Scientist: The target is the Cupin 2 conserved barrel domain protein from Synergistales.

Target sequence: MIVKATEQHKVKREALRGGVGSALFGYVVSPGEGREGSRFQMVARIEIEPGASIGYHAHESDEEIYIILSGEGIYNDNGIETRVRPGDTAIAFRGESHGIRNAGDDTLVFWAIIAA

Starting minibinder: SKLERLEKELKFIQAFYKFLNKQYAEAQEKLQKDPNNKYAKRVIRVLMRLMDAVEKLLMKVEEEAEKEKNQ

In silico complex, binder last:
């Protein structure tokens, strides 16, 4: 299955997980709309403008990967903040918590994948 | 019109989702200040379940509104 970049379902979410500002999602696999039997719960390209964030939150029954495409961010890894750059991969395994903020001057762009 | 009704519903659900996310942040802050706060842990679990359900509803209403635009 191929989802063309122009076919992504675009939505904007404000104050996600108590974060600042908004995040623009381009869904490839939308929450609740995954293929039967698939472990993928969400696949989306996410854009966060300077100063915006996704708030710190837990993954109790799933796990999430962020793959950084462009821009720079500060990733909160179970309470420890670390800078992330293009090419970096951040993983919150089941039972872990994470968040991310755009501390740079350019749009922070990353892929997010949730598996259960 | 059907589209106008759907867009009103969408605005309401979006505002509610934003409110839930704000409540989640408040409970998370309490838990970070006191990791033994059992009430905050329970509130977080309930809010996560509610936010998941509301997000699924958002996706359905957004999809329905998109279909109506394209008719």
């Amino acid at each position: 299955m191929i989802v063309k970049a122009t076919e992504q379902h675009k939505v904007k979410r404000e104050a996600l997980r108590g974060g600042v500002g908004s995040a623009l999602f381009g869904y490839v696999v939308s929450p609740g709309e995954g293929r039967e039997g698939s472990r993928f719960q969400m696949v989306a390209r996410i854009e966060i403008e300077p100063g915006a964030s996704i708030g710190y939150h837990a993954h109790e029954s799933d796990e999430e990967i962020y793959i950084i495409l462009s821009g720079e961010g500060i990733y909160n890894d179970n309470g420890i903040e670390t800078r992330v750059r293009p090419g970096d991969t951040a993983i919150a395994f089941r039972g872990e918590s994470h968040g991310i903020r755009n501390a740079g001057d350019d749009t922070l762009v990353f892929w997010a994948i949730i598996a259960a | 019109s059907k589209l106008e009704r759907l867009e009103k519903e969408l605005k309401f659900i979006q505002a509610f989702y934003k409110f839930l996310n704000k409540q989640y942040a408040e409970a998370q802050e309490k838990l970070q200040k006191d990791p033994n706060n059992k009430y905050a842990k329970r509130v977080i679990r309930v809010l996560m379940r509610l936010m998941d359900a509301v997000e699924k509803l958002l996706m359905k209403v957004e999809e329905e509104a998109e279909k109506e635009k394209n008719q």

All structures and binding effects here are model predictions, so experiments might show something different.

The first trial is M59V/E63K, on the binder's second helix. M59 rests against target Y27 and S30, while E63 sits near target E33. What happens?

Colleague: The pair is predicted to boost binding greatly, and this becomes the working design. V59 keeps only the S30 contact. K63 forms a salt bridge with target E33, hydrogen-bonds to S30 and touches H9, while binder E62 and E66 gain hydrogen bonds to that histidine. Turning repulsion into attraction probably helps, though neither substitution is tested alone.

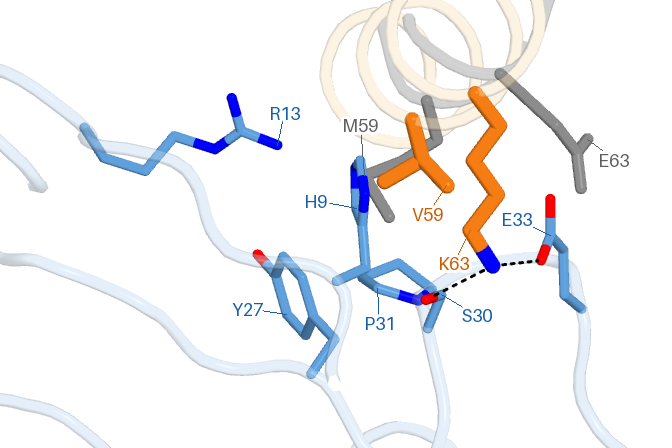
M59V/E63K near target H9, Y27, S30 and E33, with old side chains gray, new ones orange and target residues blue. Only one of the repeated predictions is pictured each time, with dashes for its possible hydrogen bonds; the discussion ignores those that don't recur across predictions.

Scientist: What about Y17K/N21Y/L58F? On the first helix, Y17 touches target L16, and N21 meets target A15 and L16 while hydrogen-bonding to the R17 backbone. L58, on the second, contacts target R13.

Colleague: This is expected to be a far weaker binder, with no reliable placement on the target. Tyrosine may be too bulky for the site N21 occupies.

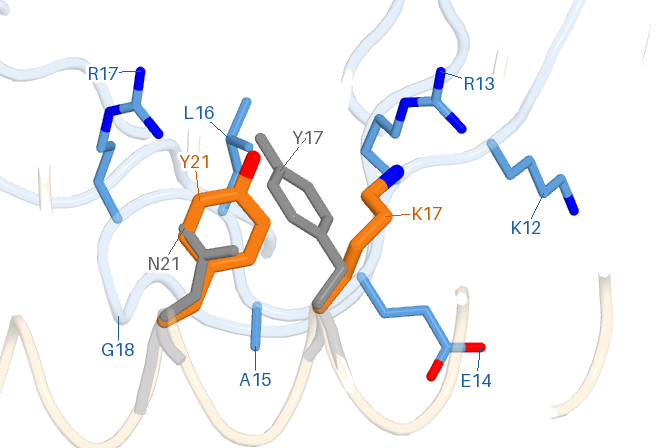
N21Y and Y17K overlaid on the earlier pose, near target A15, L16 and R17.

Scientist: And K22L/E55Q/E62F? K22 has no steady partner. E55 hydrogen-bonds to target Y27 and touches P31. E62 hydrogen-bonds to target H9, touches V11 and forms a salt bridge with R13.

Colleague: It is predicted to bind much more weakly, and its position is uncertain. Losing the charge that pairs with target R13 is one plausible cause.

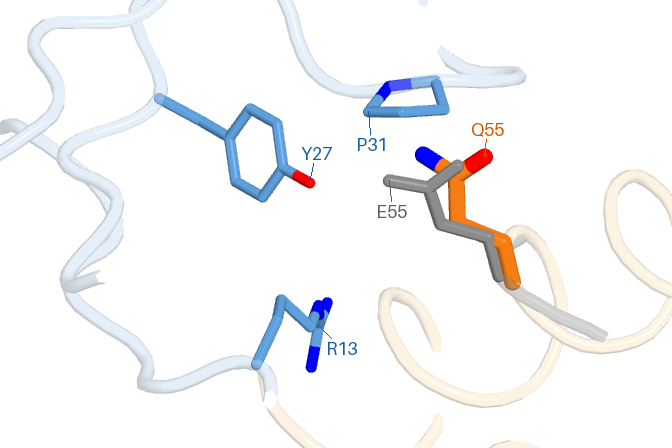
E55Q overlaid on the earlier pose, near target R13, Y27 and P31.

Scientist: In Y24R/A25L/E62D, Y24 starts against target R17 and H57, A25 grazes target G18, and E62 holds target H9, V11 and R13.

Colleague: These are predicted to diminish binding sharply, leaving no dependable pose. Arginine could repel target R17, and the shorter aspartate may not reach the glutamate's partners.

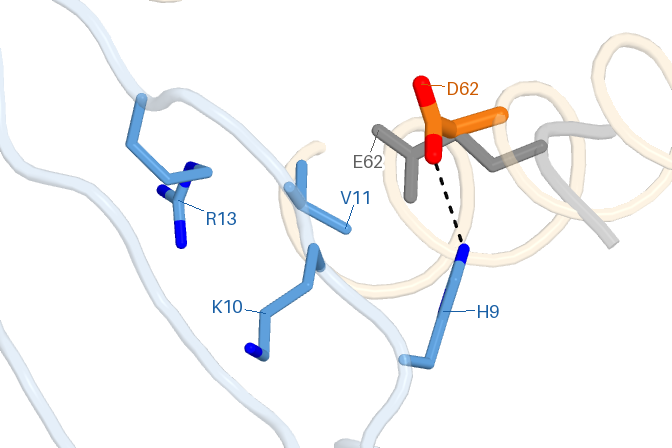
E62D beside target H9, V11 and R13.

Scientist: How does K18S/A25S/E55Q fare? K18 has a salt bridge to target E14, A25 skims target G18, and E55 meets target Y27 and P31.

Colleague: A much weaker binder is expected. The model cannot place it reliably, so contacts cannot show which substitution is responsible.

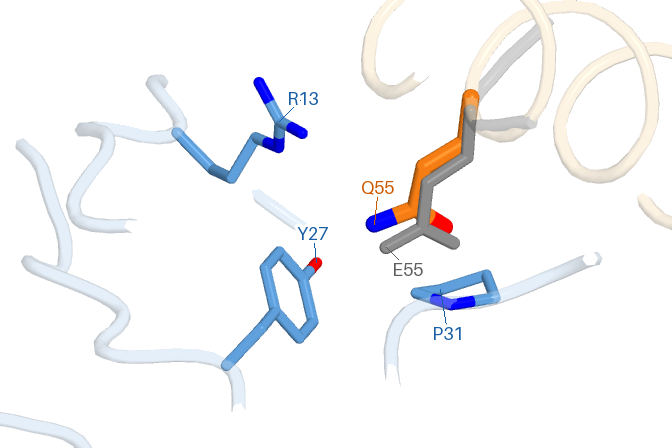
E55Q superimposed on the earlier pose, beside target R13, Y27 and P31.

Scientist: Then K18Y/N21W/Y24E? The old residues contact target E14, the target's A15 to R17 loop, and target R17 and H57, respectively.

Colleague: That variant is predicted to bind far more weakly, with no settled arrangement. Tryptophan may crowd the loop, and glutamate lacks the broad packing face of binder Y24.

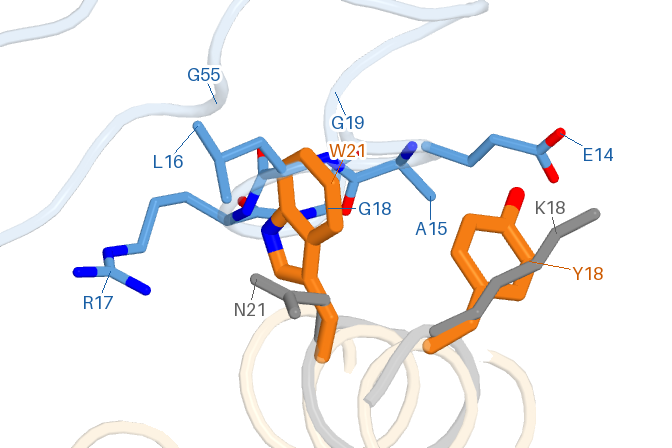
N21W and K18Y overlaid on the earlier pose, along target E14 to G19.

Scientist: Next is A25S/V59L/K63R. A25 brushes target G18, V59 touches target S30, and K63 engages target H9, S30 and E33.

Colleague: It is expected to be a weaker binder. S25 contacts target G18, L59 reaches target Y27 and P31, and R63 keeps the lysine's partners. However, binder E62 loses its hydrogen bond to target H9 and its contact with V11, suggesting that the larger side chains disturb their neighbor.

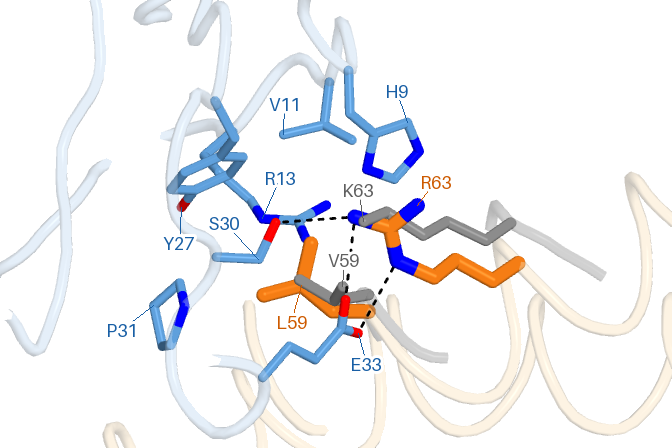
V59L and K63R among target H9, Y27, S30, P31 and E33.

Scientist: What of N21Y/E62Y? N21 bonds to the target's R17 backbone, and E62 to target H9 and R13.

Colleague: The pair is predicted to diminish binding greatly, and no trustworthy pose emerges. Both tyrosines replace smaller polar groups whose interactions they probably cannot reproduce.

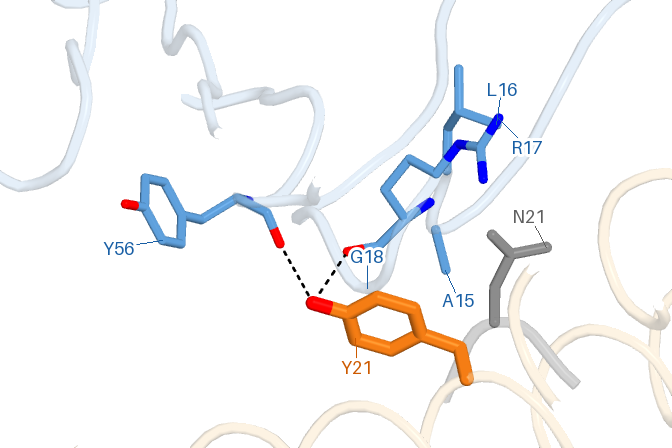
N21Y near target A15 to G18 and Y56.

Scientist: And N21L/M48E/E55L? N21 holds the target's A15 to R17 loop, M48 leans on target R17, and E55 meets target Y27 and P31.

Colleague: Predicted binding is much weaker. L21 retains only target A15, L55 only target P31, and E48 merely grazes target R17, H57 and A58. Leucine side chains cannot hydrogen-bond, which may account for part of the loss.

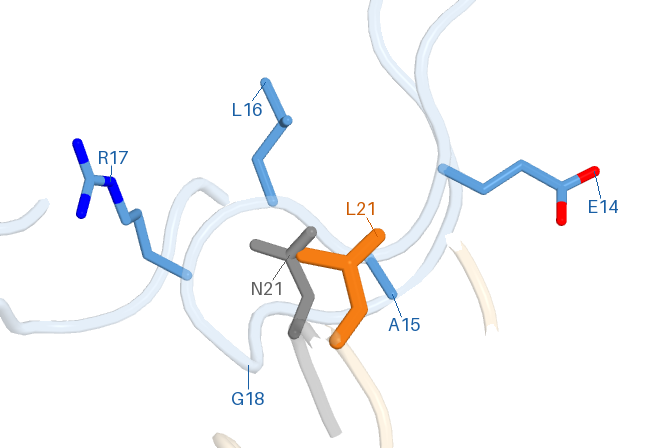
N21L beside target A15, L16 and R17.

Scientist: R45Q/E62I changes two residues with salt bridges, R45 to target E60 and E62 to target R13. What follows?

Colleague: It is expected to be a far weaker binder, and its placement is unresolved. Neutral side chains cannot preserve either bridge, a likely cost.

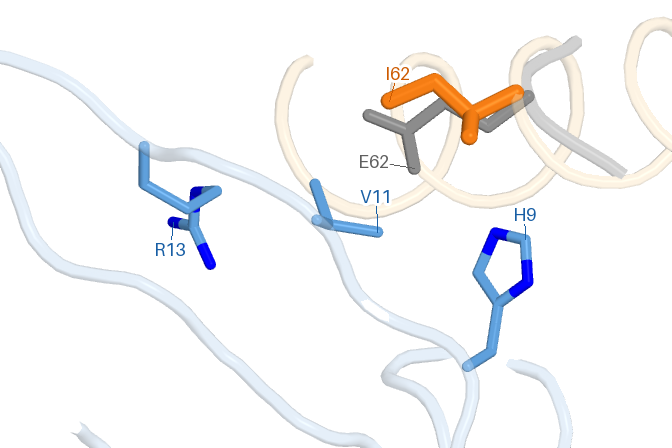
E62I near target H9, V11 and R13.

Scientist: How about K41R/M51I/K56I? K41 has no steady contact, M51 skims target R17, and K56 lies against target P31 and G32.

Colleague: Predicted binding is about the same, so the working design stays. The new residues behave like the old ones. Binder E55 trades target Y27 and P31 for a salt bridge with R17, which may compensate.

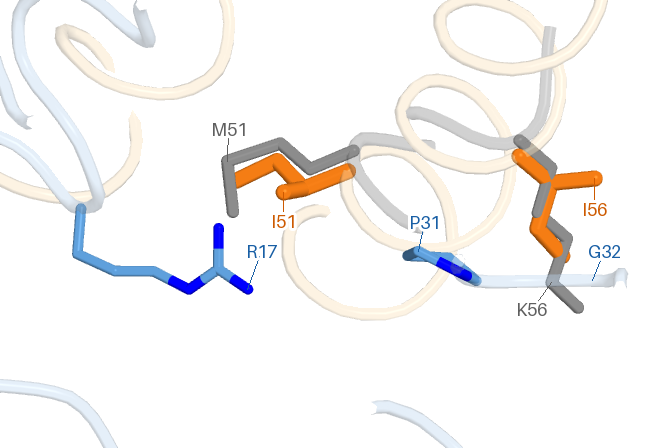
K56I and M51I near target R17, P31 and G32.

Scientist: What does K18I do alone, given the lysine's salt bridge to target E14?

Colleague: It is predicted to bind more tightly and becomes the working design. I18 packs against target E14, binder Y17 gains a hydrogen bond to target R17, and binder V59 leaves target S30. Exposed salt bridges often contribute little, so covering the glutamate's carbon chain may be worth more.

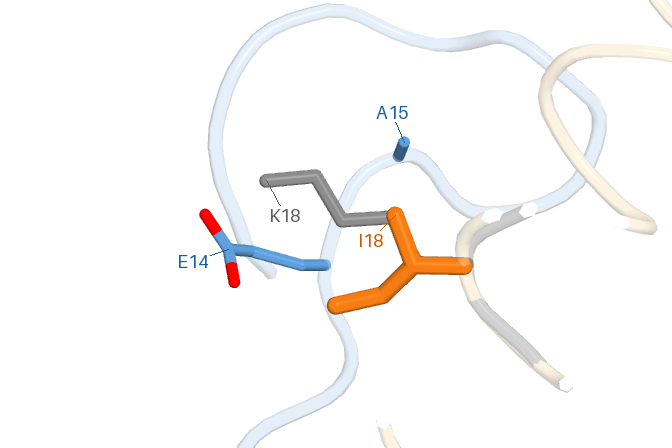
K18I beside target E14 and A15.

Scientist: And Y24N? The tyrosine lies against target R17 and H57 and now hydrogen-bonds to the target's Y56 backbone.

Colleague: This is predicted to diminish binding sharply. N24 makes no steady contact, and binder N21 and A25 lose target A15 and G18, respectively. Asparagine seems too small to replace the ring.

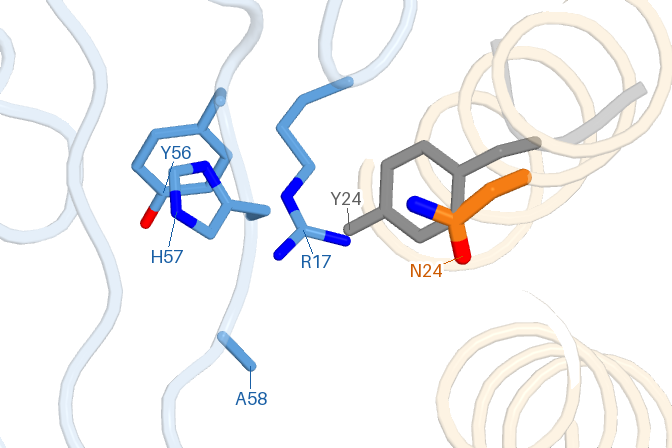
Y24N near target R17, Y56, H57 and A58.

Scientist: Y24F/M51I changes that same tyrosine, along with the methionine that grazes target R17. How does it compare?

Colleague: It is expected to bind about equally well and is not kept. F24 still contacts target R17 and H57 without the Y56 bond, suggesting that the ring matters more than the hydroxyl. Elsewhere, binder E55 loses its bond to target Y27, while binder D52 gains a salt bridge to target R17.

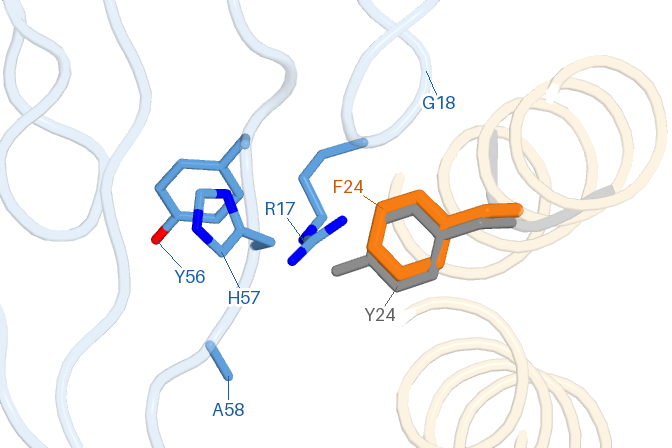
Y24F beside target R17, Y56 and H57.

Scientist: What about E62A by itself? The glutamate engages target H9, V11 and R13.

Colleague: A much weaker binder is predicted. A62 only brushes target V11, and binder L58 loses target R13. New polar contacts elsewhere apparently cannot replace the glutamate's salt bridge and hydrogen bond, which fits the earlier losses involving this position.

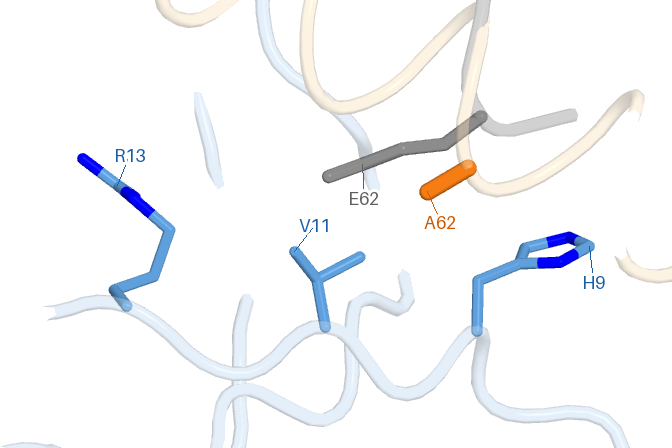
E62A beside target H9, V11 and R13.

Scientist: And E55G, where the glutamate bonds to target Y27 and touches P31?

Colleague: It is predicted to bind far more weakly, with no reliable pose. The Y27 bond has vanished before without a net cost, so losing the whole side chain or loosening the helix may matter more.

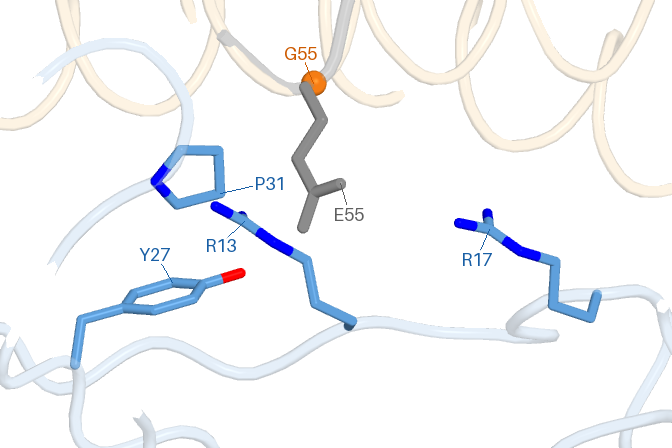
E55G overlaid on the earlier pose, near target R13, R17, Y27 and P31.

Scientist: Consider K22R/Y24F/A25G. K22 now touches target A15, Y24 meets target R17, Y56 and H57, and A25 rests on target G18.

Colleague: This is expected to be a stronger binder, and all three enter the working design. R22 keeps target A15 and adds a salt bridge to E14. F24 retains target R17 and H57, while G25 skims target R17 and G18. The new bridge is a plausible reason, but no trial isolates it.

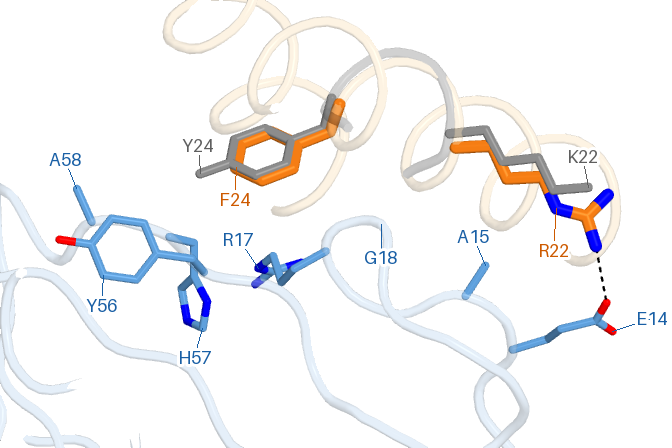
Y24F and K22R near target E14, A15, R17 and H57.

Scientist: How does K56I fare alone? The lysine lies against target P31 and G32.

Colleague: Predicted binding is essentially unchanged, and the lysine stays. I56 touches the same residues, so this contact seems not to need a charge.

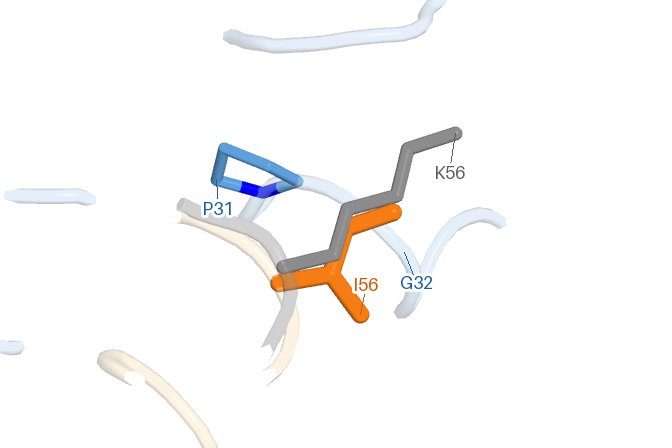
K56I beside target P31 and G32.

Scientist: And K11A, at a first-helix position with no steady target contact?

Colleague: It is predicted to bind about as before and is not adopted. A11 also lacks a partner, which probably explains the indifference.

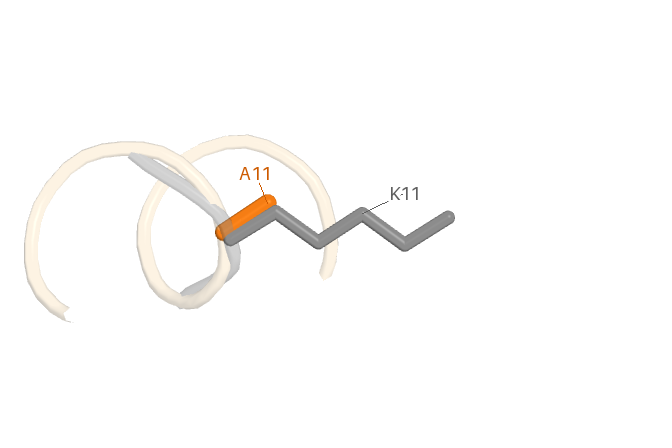
K11A, with no target residue close enough to draw.

Scientist: Which design comes out best overall?

Colleague: The one carrying K18I/K22R/Y24F/A25G/M59V/E63K. It is predicted to bind far more tightly than the start, with a confidently modelled interface.

Final sequence: SKLERLEKELKFIQAFYIFLNRQFGEAQEKLQKDPNNKYAKRVIRVLMRLMDAVEKLLVKVEKEAEKEKNQ

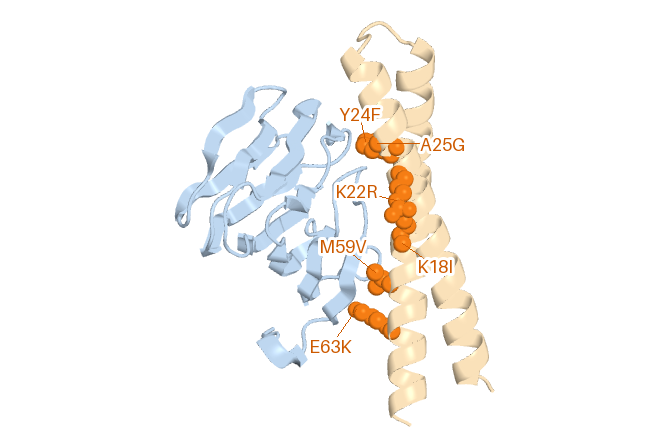
The final complex, with the target pale blue, the binder pale orange and side chains that differ from the start as orange spheres.

Scientist: What does this target want from a binder?

Colleague: On the binder's second helix, the predictions favor complementary charges: glutamate at 62 for target R13 and H9, and lysine at 63 for target E33 and S30. They also favor keeping glutamate at 55, beside target Y27 and P31.

On the first helix, they favor an aromatic ring at 24 against target R17 and H57, isoleucine at 18 against target E14, and possibly arginine at 22 to pair with that glutamate. Asparagine at 21 appears to suit the target's loop backbone, although positions 21, 22 and 63 only ever change alongside others.

Binder positions 11 and 56 look tolerant. The predictions argue against removing the glutamate at 62, placing glycine at 55 or replacing the ring at 24 with a small polar group, and, less certainly, against bulky residues at 21 or a negative charge facing target E33.